Side-chain substitutions in a minibinder against a Streptomyces ANTAR domain-containing protein

The starting design is a minibinder of 76 residues whose two helices lie against an ANTAR domain-containing protein from an unclassified Streptomyces. All structures and binding changes described here are computational predictions, not experimental observations.

Target sequence: MPSEGAGQRGAGRRRAQVSVGTDDGSRQAAASRAAVERAANVIVGVGRCTAAEARDILRRISLATDIKPFHVAQLVVEWGRTGSLCADVRHELERQLLRHTGAHEAI

Starting binder sequence: SKEEIIKALEKEIKELKKESDKLLEKMGELQAQIEEAAGDGKKVKKLEKEKKKVVDKASANRPKLVKVREELKAAQ

Here is the predicted structure of the unmutated complex.
């Protein structure tokens, strides 16, 4: 009877229990950053401001409307796609654009 | 009483915010599903219709919330 002189058993059977829960947190953060970046690009295009100013505008809209920053970003991206934005959010966006770009309107 | 009116308005604001947050969270979930389904045009079209319904509901809640906040400010 030949024997397995170097057989290793049982060493790897527990690796299938690794949870992927931590990947969900990283995906949510990445999705949030991607949405904010897309929204900032929309605002840069409309408002002739920097990306940093656009992100500040998004934050200020979030504070004024009590909508989470991620959701404000998604609403702004959707507005860029469809032209639709509810009146109070649109009013606040316009107000913030005037605040940030007032010096740029010297033309 | 004035205090009872203020508490009722605060409760209504809290309820409207809770509904708005649920709708906006659902919008984000649908957008993520649309992005994952890129390349399946039928699935994307179905998800876009669902997202539009959710966005429309969230948009309809905004004037209600604004009005109740104005009423609360006037009562204080």
């Amino acid at each position: 009877m030949p024997s397995e002189g170097a057989g290793q058993r049982g060493a790897g059977r527990r690796r299938a229990q690794v949870s992927v829960g931590t990947d969900d947190g990283s995906r949510q953060a990445a999705a949030s950053r991607a949405a904010v970046e897309r929204a900032a690009n929309v605002i840069v295009g409309v408002g002739r401001c920097t990306a940093a100013e656009a992100r500040d505008i998004l934050r200020r809209i979030s504070l004024a409307t009590d909508i989470k920053p991620f959701h404000v970003a998604q609403l702004v991206v959707e507005w860029g796609r469809t032209g639709s934005l509810c009146a109070d959010v649109r009013h606040e966006l316009e107000r913030q654009l005037l605040r940030h770009t007032g010096a740029h309107e010297a033309i | 009483s004035k205090e009872e009116i203020i508490k009722a308005l605060e409760k209504e604001i809290k309820e409207l915010k809770k509904e708005s947050d649920k709708l906006l969270e659902k919008m984000g979930e649908l957008q993520a599903q649309i992005e994952e389904a890129a390349g399946d045009g039928k699935k994307v079209k179905k998800l876009e219709k669902e997202k539009k319904k959710v966005v429309d509901k969230a948009s309809a809640n905004r004037p209600k919330l604004v009005k109740v906040r104005e009423e609360l400010k006037a009562a204080q």

From the binder's first helix, Leu24, Glu25 and Met27 rest against a helical patch of the target made of His71, Gln74 and Leu75. On either side, binder Lys17 and Glu35 form salt bridges with target Asp66 and Arg38. From the second helix, Lys51 pairs with target Glu78, close to the like charge of Arg81. Binder Arg62 reaches into the target's loops, Val66 lies against target Asp88, and Arg69 pairs with target Asp66. Each mutant is made from the current lead, initially this design, and compared with it.

The mutant p.Val55Leu is a better predicted binder than the starting design. Valine at this second-helix position makes no steady contact, whereas leucine lies against target Glu78. The longer side chain plausibly reaches the nonpolar stem of the glutamate, although the pose also shifts, so the gain may have more than one source. This mutant becomes the current lead.

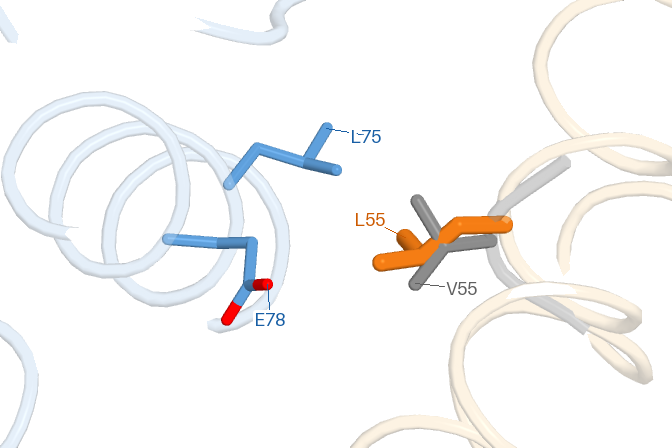
The p.Val55Leu site, with the old side chain in gray, the new one in orange, and target Leu75 and Glu78 in blue. Dashes in these pictures mark polar contacts in a single prediction; the text goes by what most predictions agree on, which may be fewer bonds.

The substitution p.Glu10Arg is predicted to be tolerated, with no clear change. Neither residue at this first-helix position makes steady contact with the target, which probably explains why reversing the charge matters so little. The lead keeps Glu10.

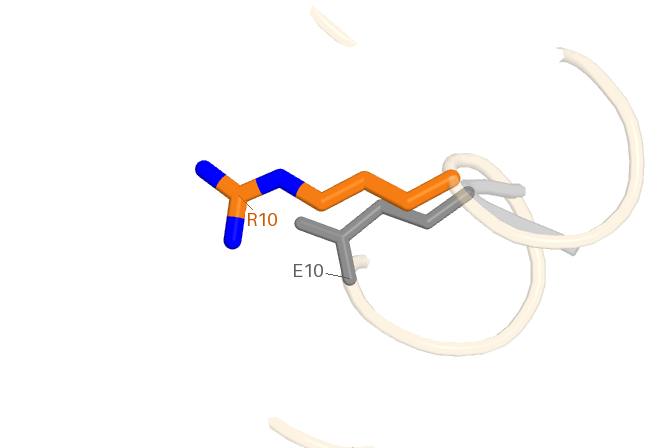
The p.Glu10Arg site, with no target residue close enough to draw.

With p.Gln31Arg, the design scores below the current lead. Gln31, in the first helix, only grazes target Glu78. Arginine forms a salt bridge with it and rests against target Val77, but also brings a positive charge near target Arg38 and Arg81. Repulsion may outweigh the new pairing, so a salt bridge has to be judged together with its neighbors. Gln31 stays.

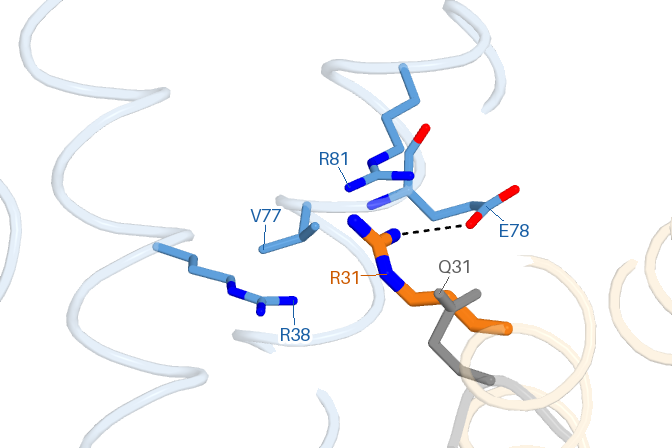
The p.Gln31Arg site with target Arg38, Val77, Glu78 and Arg81.

The mutant p.Lys51Gln is predicted to destabilize the complex severely. Neutral glutamine removes the like-charge encounter with target Arg81, but it gives up the salt bridge to Glu78 and hardly reaches that residue. The attraction appears to be worth more than relief from the repulsion, and the lead keeps its lysine.

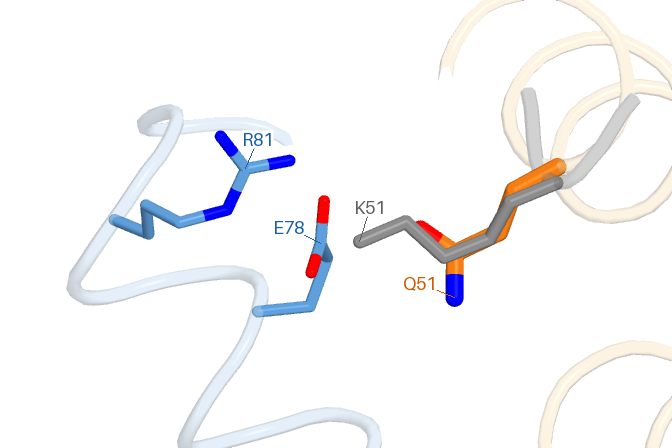
The p.Lys51Gln site with target Glu78 and Arg81.

The substitution p.Asp21Pro is predicted to be damaging. Asp21 brushes target Lys68 and His71, and proline brushes only His71. So small a difference in contacts explains little. A likelier cause lies in the first helix itself, since proline has no amide hydrogen for helical hydrogen bonding and tends to bend the backbone. It is not carried forward.

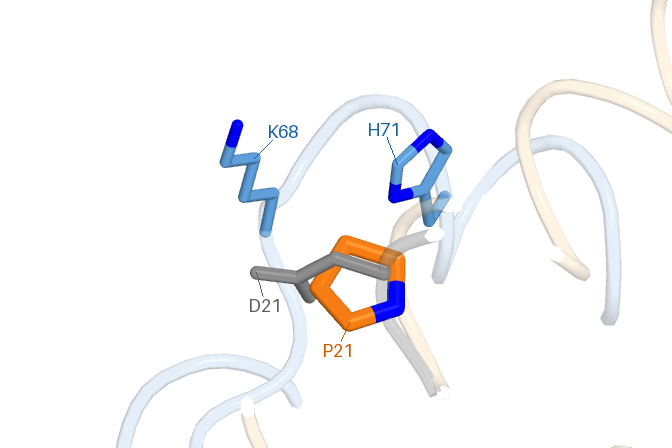
The p.Asp21Pro site with target Lys68 and His71.

The mutant p.Leu24Ile scores about level with the current lead. Isoleucine lies against target His71 and Leu75 as leucine does, suggesting that this patch accepts either shape of hydrophobic side chain. The salt bridge between binder Glu35 and target Arg38 disappears without an evident net cost. Leu24 is retained.

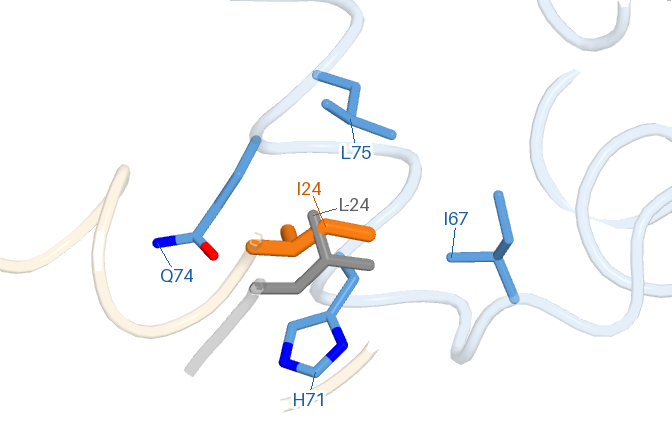
The p.Leu24Ile site with target Ile67, His71, Gln74 and Leu75.

Together, p.Glu36Lys + p.Val66Leu are predicted to be neutral. Position 36 in the first helix has no steady target contact with either charge. In the second helix, Leu66 rests against target Asp88 just as valine does, so the extra bulk finds no new partner. Neither substitution is kept.

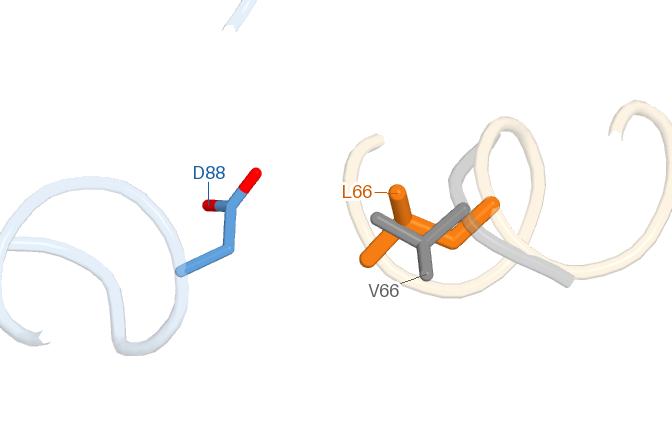
The p.Val66Leu site with target Asp88.

The mutant p.Lys51Gly is a poorer predicted binder than the current lead. Without a side chain, position 51 loses its salt bridge to target Glu78, and binder Leu55 also loses contact with that residue. Binder Gln31 gains hydrogen bonds to target Glu78 and the backbone of Gln74. These may partly compensate, which could explain why glycine costs less than glutamine. Both replacements point to the value of the positive charge, and Lys51 stays.

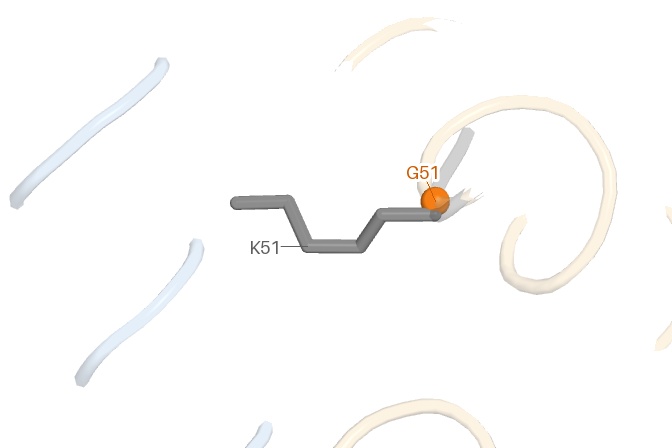
The p.Lys51Gly site, with the old binder laid onto the new pose and no target residue close enough to draw.

The substitution p.Arg62Glu is predicted to be severely damaging. Arg62 donates a hydrogen bond to the backbone of target Thr65, lies against Ile67, Cys86 and Asp88, and forms a salt bridge with Asp88. The mutant cannot be placed reliably on the target, so its contacts are unknown. Glutamate is shorter, cannot donate that hydrogen bond and would face a like charge, all of which suggests that the arginine is an anchor. The lead is unchanged.

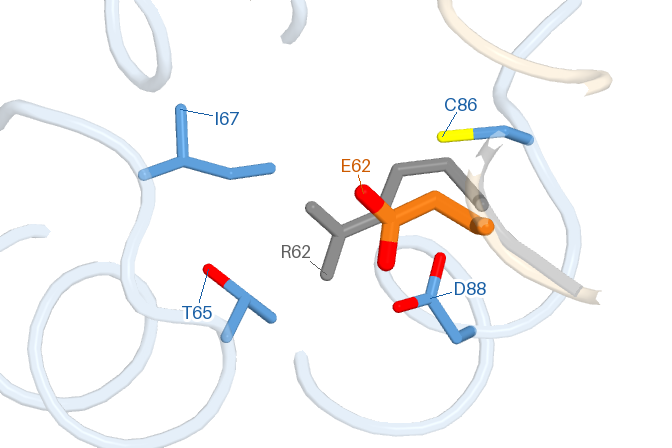
The p.Arg62Glu site, with the mutant laid onto the earlier design's pose beside target Thr65, Ile67, Cys86 and Asp88.

The substitution p.Val68Ala is predicted to stabilize the complex. Neither residue at this second-helix position has a steady target contact, and the new contacts appear on the first helix. Binder Leu24 now reaches target Ile67, Glu25 forms a salt bridge with target Lys68, and Met27 meets target His71. Alanine is smaller and favors helices more than valine does, so it may let the binder settle differently, though this mechanism is an inference. The mutant becomes the current lead.

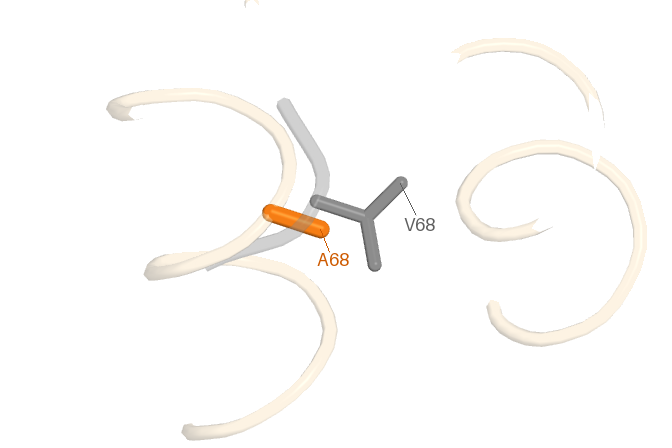
The p.Val68Ala site, with no target residue close enough to draw.

The mutant p.Glu25Asp scores much the same as this new lead. Glu25 pairs with target Lys68 and lies against His71, while the shorter aspartate instead hydrogen-bonds to His71. Binder Asp21 takes over the salt bridge and also settles against His71, but Leu24 loses target Ile67 and Met27 loses His71. The gains and losses seem to cancel, and Glu25 remains.

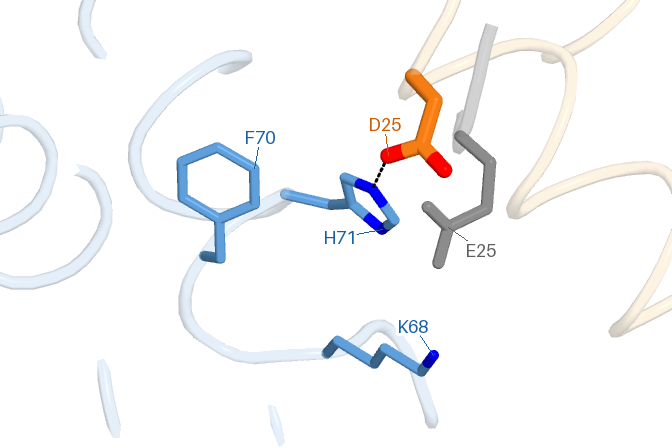
The p.Glu25Asp site with target Lys68, Phe70 and His71.

The combination p.Leu24Arg + p.Ser59Asn is predicted to destabilize the complex. Arg24 still lies against target Ile67 and His71, but loses Leu75 and a backbone hydrogen bond to His71. Binder Met27 also parts from His71 and Leu75. In the second helix, Asn59 rests against target Cys86, which serine only skims. A charge in a largely nonpolar patch is a plausible cause, but the effects of the substitutions cannot be separated. Both are dropped.

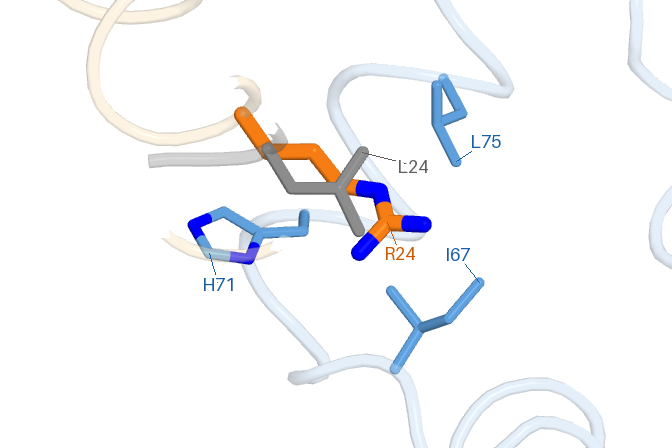
The p.Leu24Arg site with target Ile67, His71 and Leu75.

The pair p.Gly28Ser + p.Ala58Ile is predicted to be advantageous. In the first helix, Gly28 scarcely meets target Gln74, whereas serine hydrogen-bonds to it. In the second, Ala58 has no steady contact, whereas isoleucine reaches target Cys86. Binder Lys51 also comes to lie against target Glu78. A hydroxyl suits the glutamine amide and a hydrophobic side chain suits cysteine, but either substitution or both could account for the gain. Both enter the current lead.

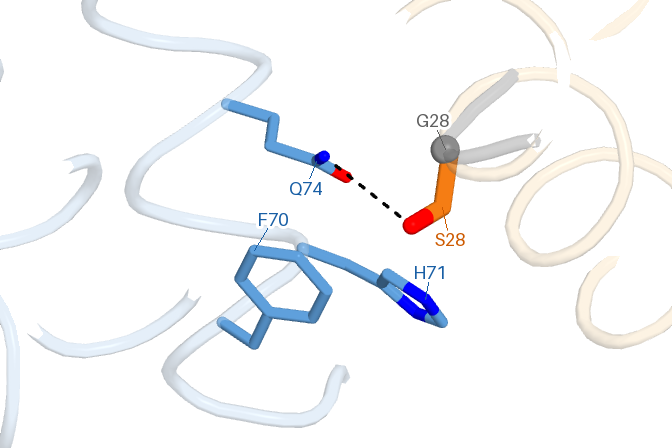
The p.Gly28Ser site with target Phe70, His71 and Gln74.

With p.Glu25Pro + p.Arg69Ala, the design scores below the current lead. Pro25 loses the salt bridge to target Lys68 and keeps only a glancing contact with His71, while Ala69 loses the salt bridge to target Asp66. Binder Ser28 gains a hydrogen bond to His71, but Ile58 leaves target Cys86. Helix distortion and lost charge pairing are both possible causes, and this mutant cannot distinguish them. Neither substitution is carried forward.

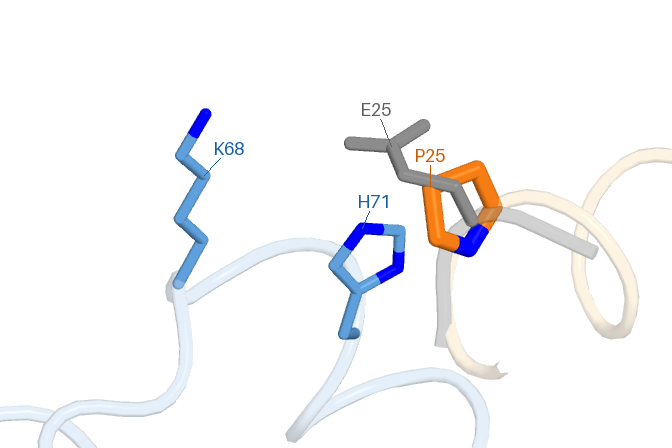
The p.Glu25Pro site with target Lys68 and His71.

The mutant p.Leu24Asn is a far poorer predicted binder. In the current lead, Leu24 lies against target Ile67 and His71. Asparagine retains only His71, and binder Ile58 again loses target Cys86. Since isoleucine is tolerated here and a similarly sized polar residue is not, hydrophobic character appears to be what position 24 needs. The leucine stays.

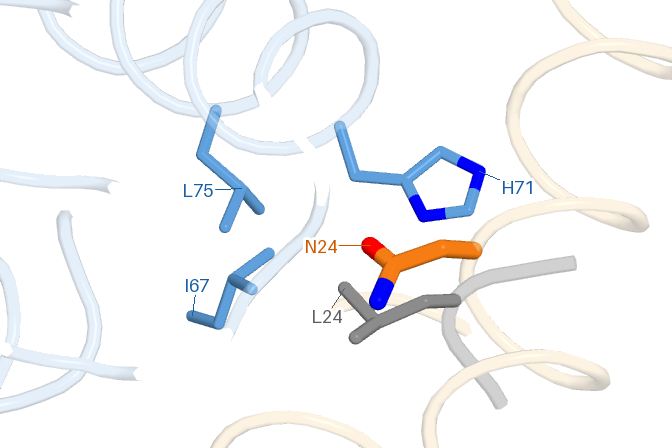
The p.Leu24Asn site with target Ile67, His71 and Leu75.

The substitution p.Glu25Ile is predicted to be tolerated, with no clear gain or loss. Isoleucine gives up the salt bridge to target Lys68 and only brushes His71. That pairing therefore seems dispensable, and its loss alone is unlikely to explain the result for p.Glu25Pro + p.Arg69Ala. The lead keeps Glu25.

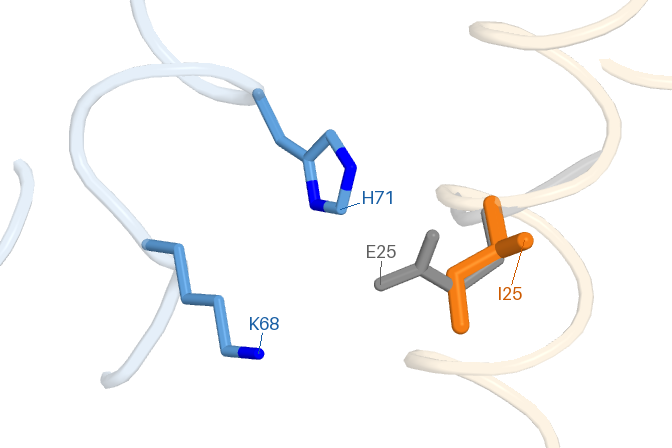
The p.Glu25Ile site with target Lys68 and His71.

The best design overall carries p.Gly28Ser + p.Val55Leu + p.Ala58Ile + p.Val68Ala. It scores far above the starting design in predicted binding, and its interface is modelled with confidence.

Final binder sequence: SKEEIIKALEKEIKELKKESDKLLEKMSELQAQIEEAAGDGKKVKKLEKEKKKVLDKISANRPKLVKAREELKAAQ

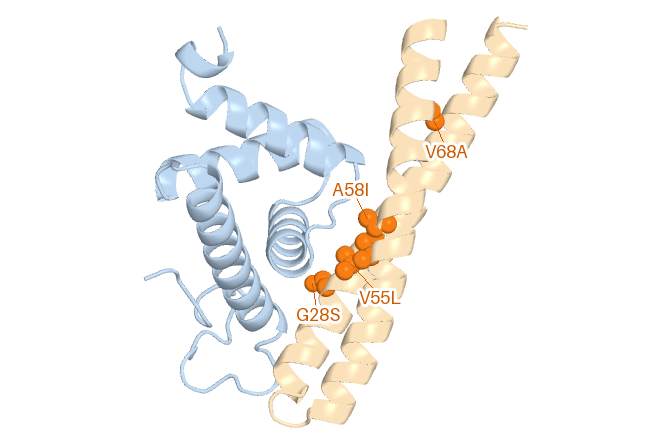
The whole final complex, with the target in pale blue, the binder in pale orange, and side chains that differ from the start as orange spheres.

Against this target, the predictions favor arginine at binder position 62 for the site around target Thr65, Ile67, Cys86 and Asp88, and lysine at 51 for target Glu78. They favor a hydrophobic residue at 24, leucine or isoleucine, which together with Met27 covers the patch around target His71. Leucine at 55 extends the contact with Glu78. Serine at 28 and isoleucine at 58, supported only as a pair, engage target Gln74 and Cys86, while alanine at 68 appears to help indirectly.

The final design also has salt bridges from binder Lys17 and Arg69 to target Asp66, from Glu35 to target Arg38, and from Glu48 to target Arg81, though none is tested in isolation. Binder positions 10 and 25, and as a pair 36 and 66, have some latitude. The predictions argue against reversing the charge at 62, removing it at 51, making 24 polar, placing arginine at 31 beside the target's own arginines, and putting proline within the first helix.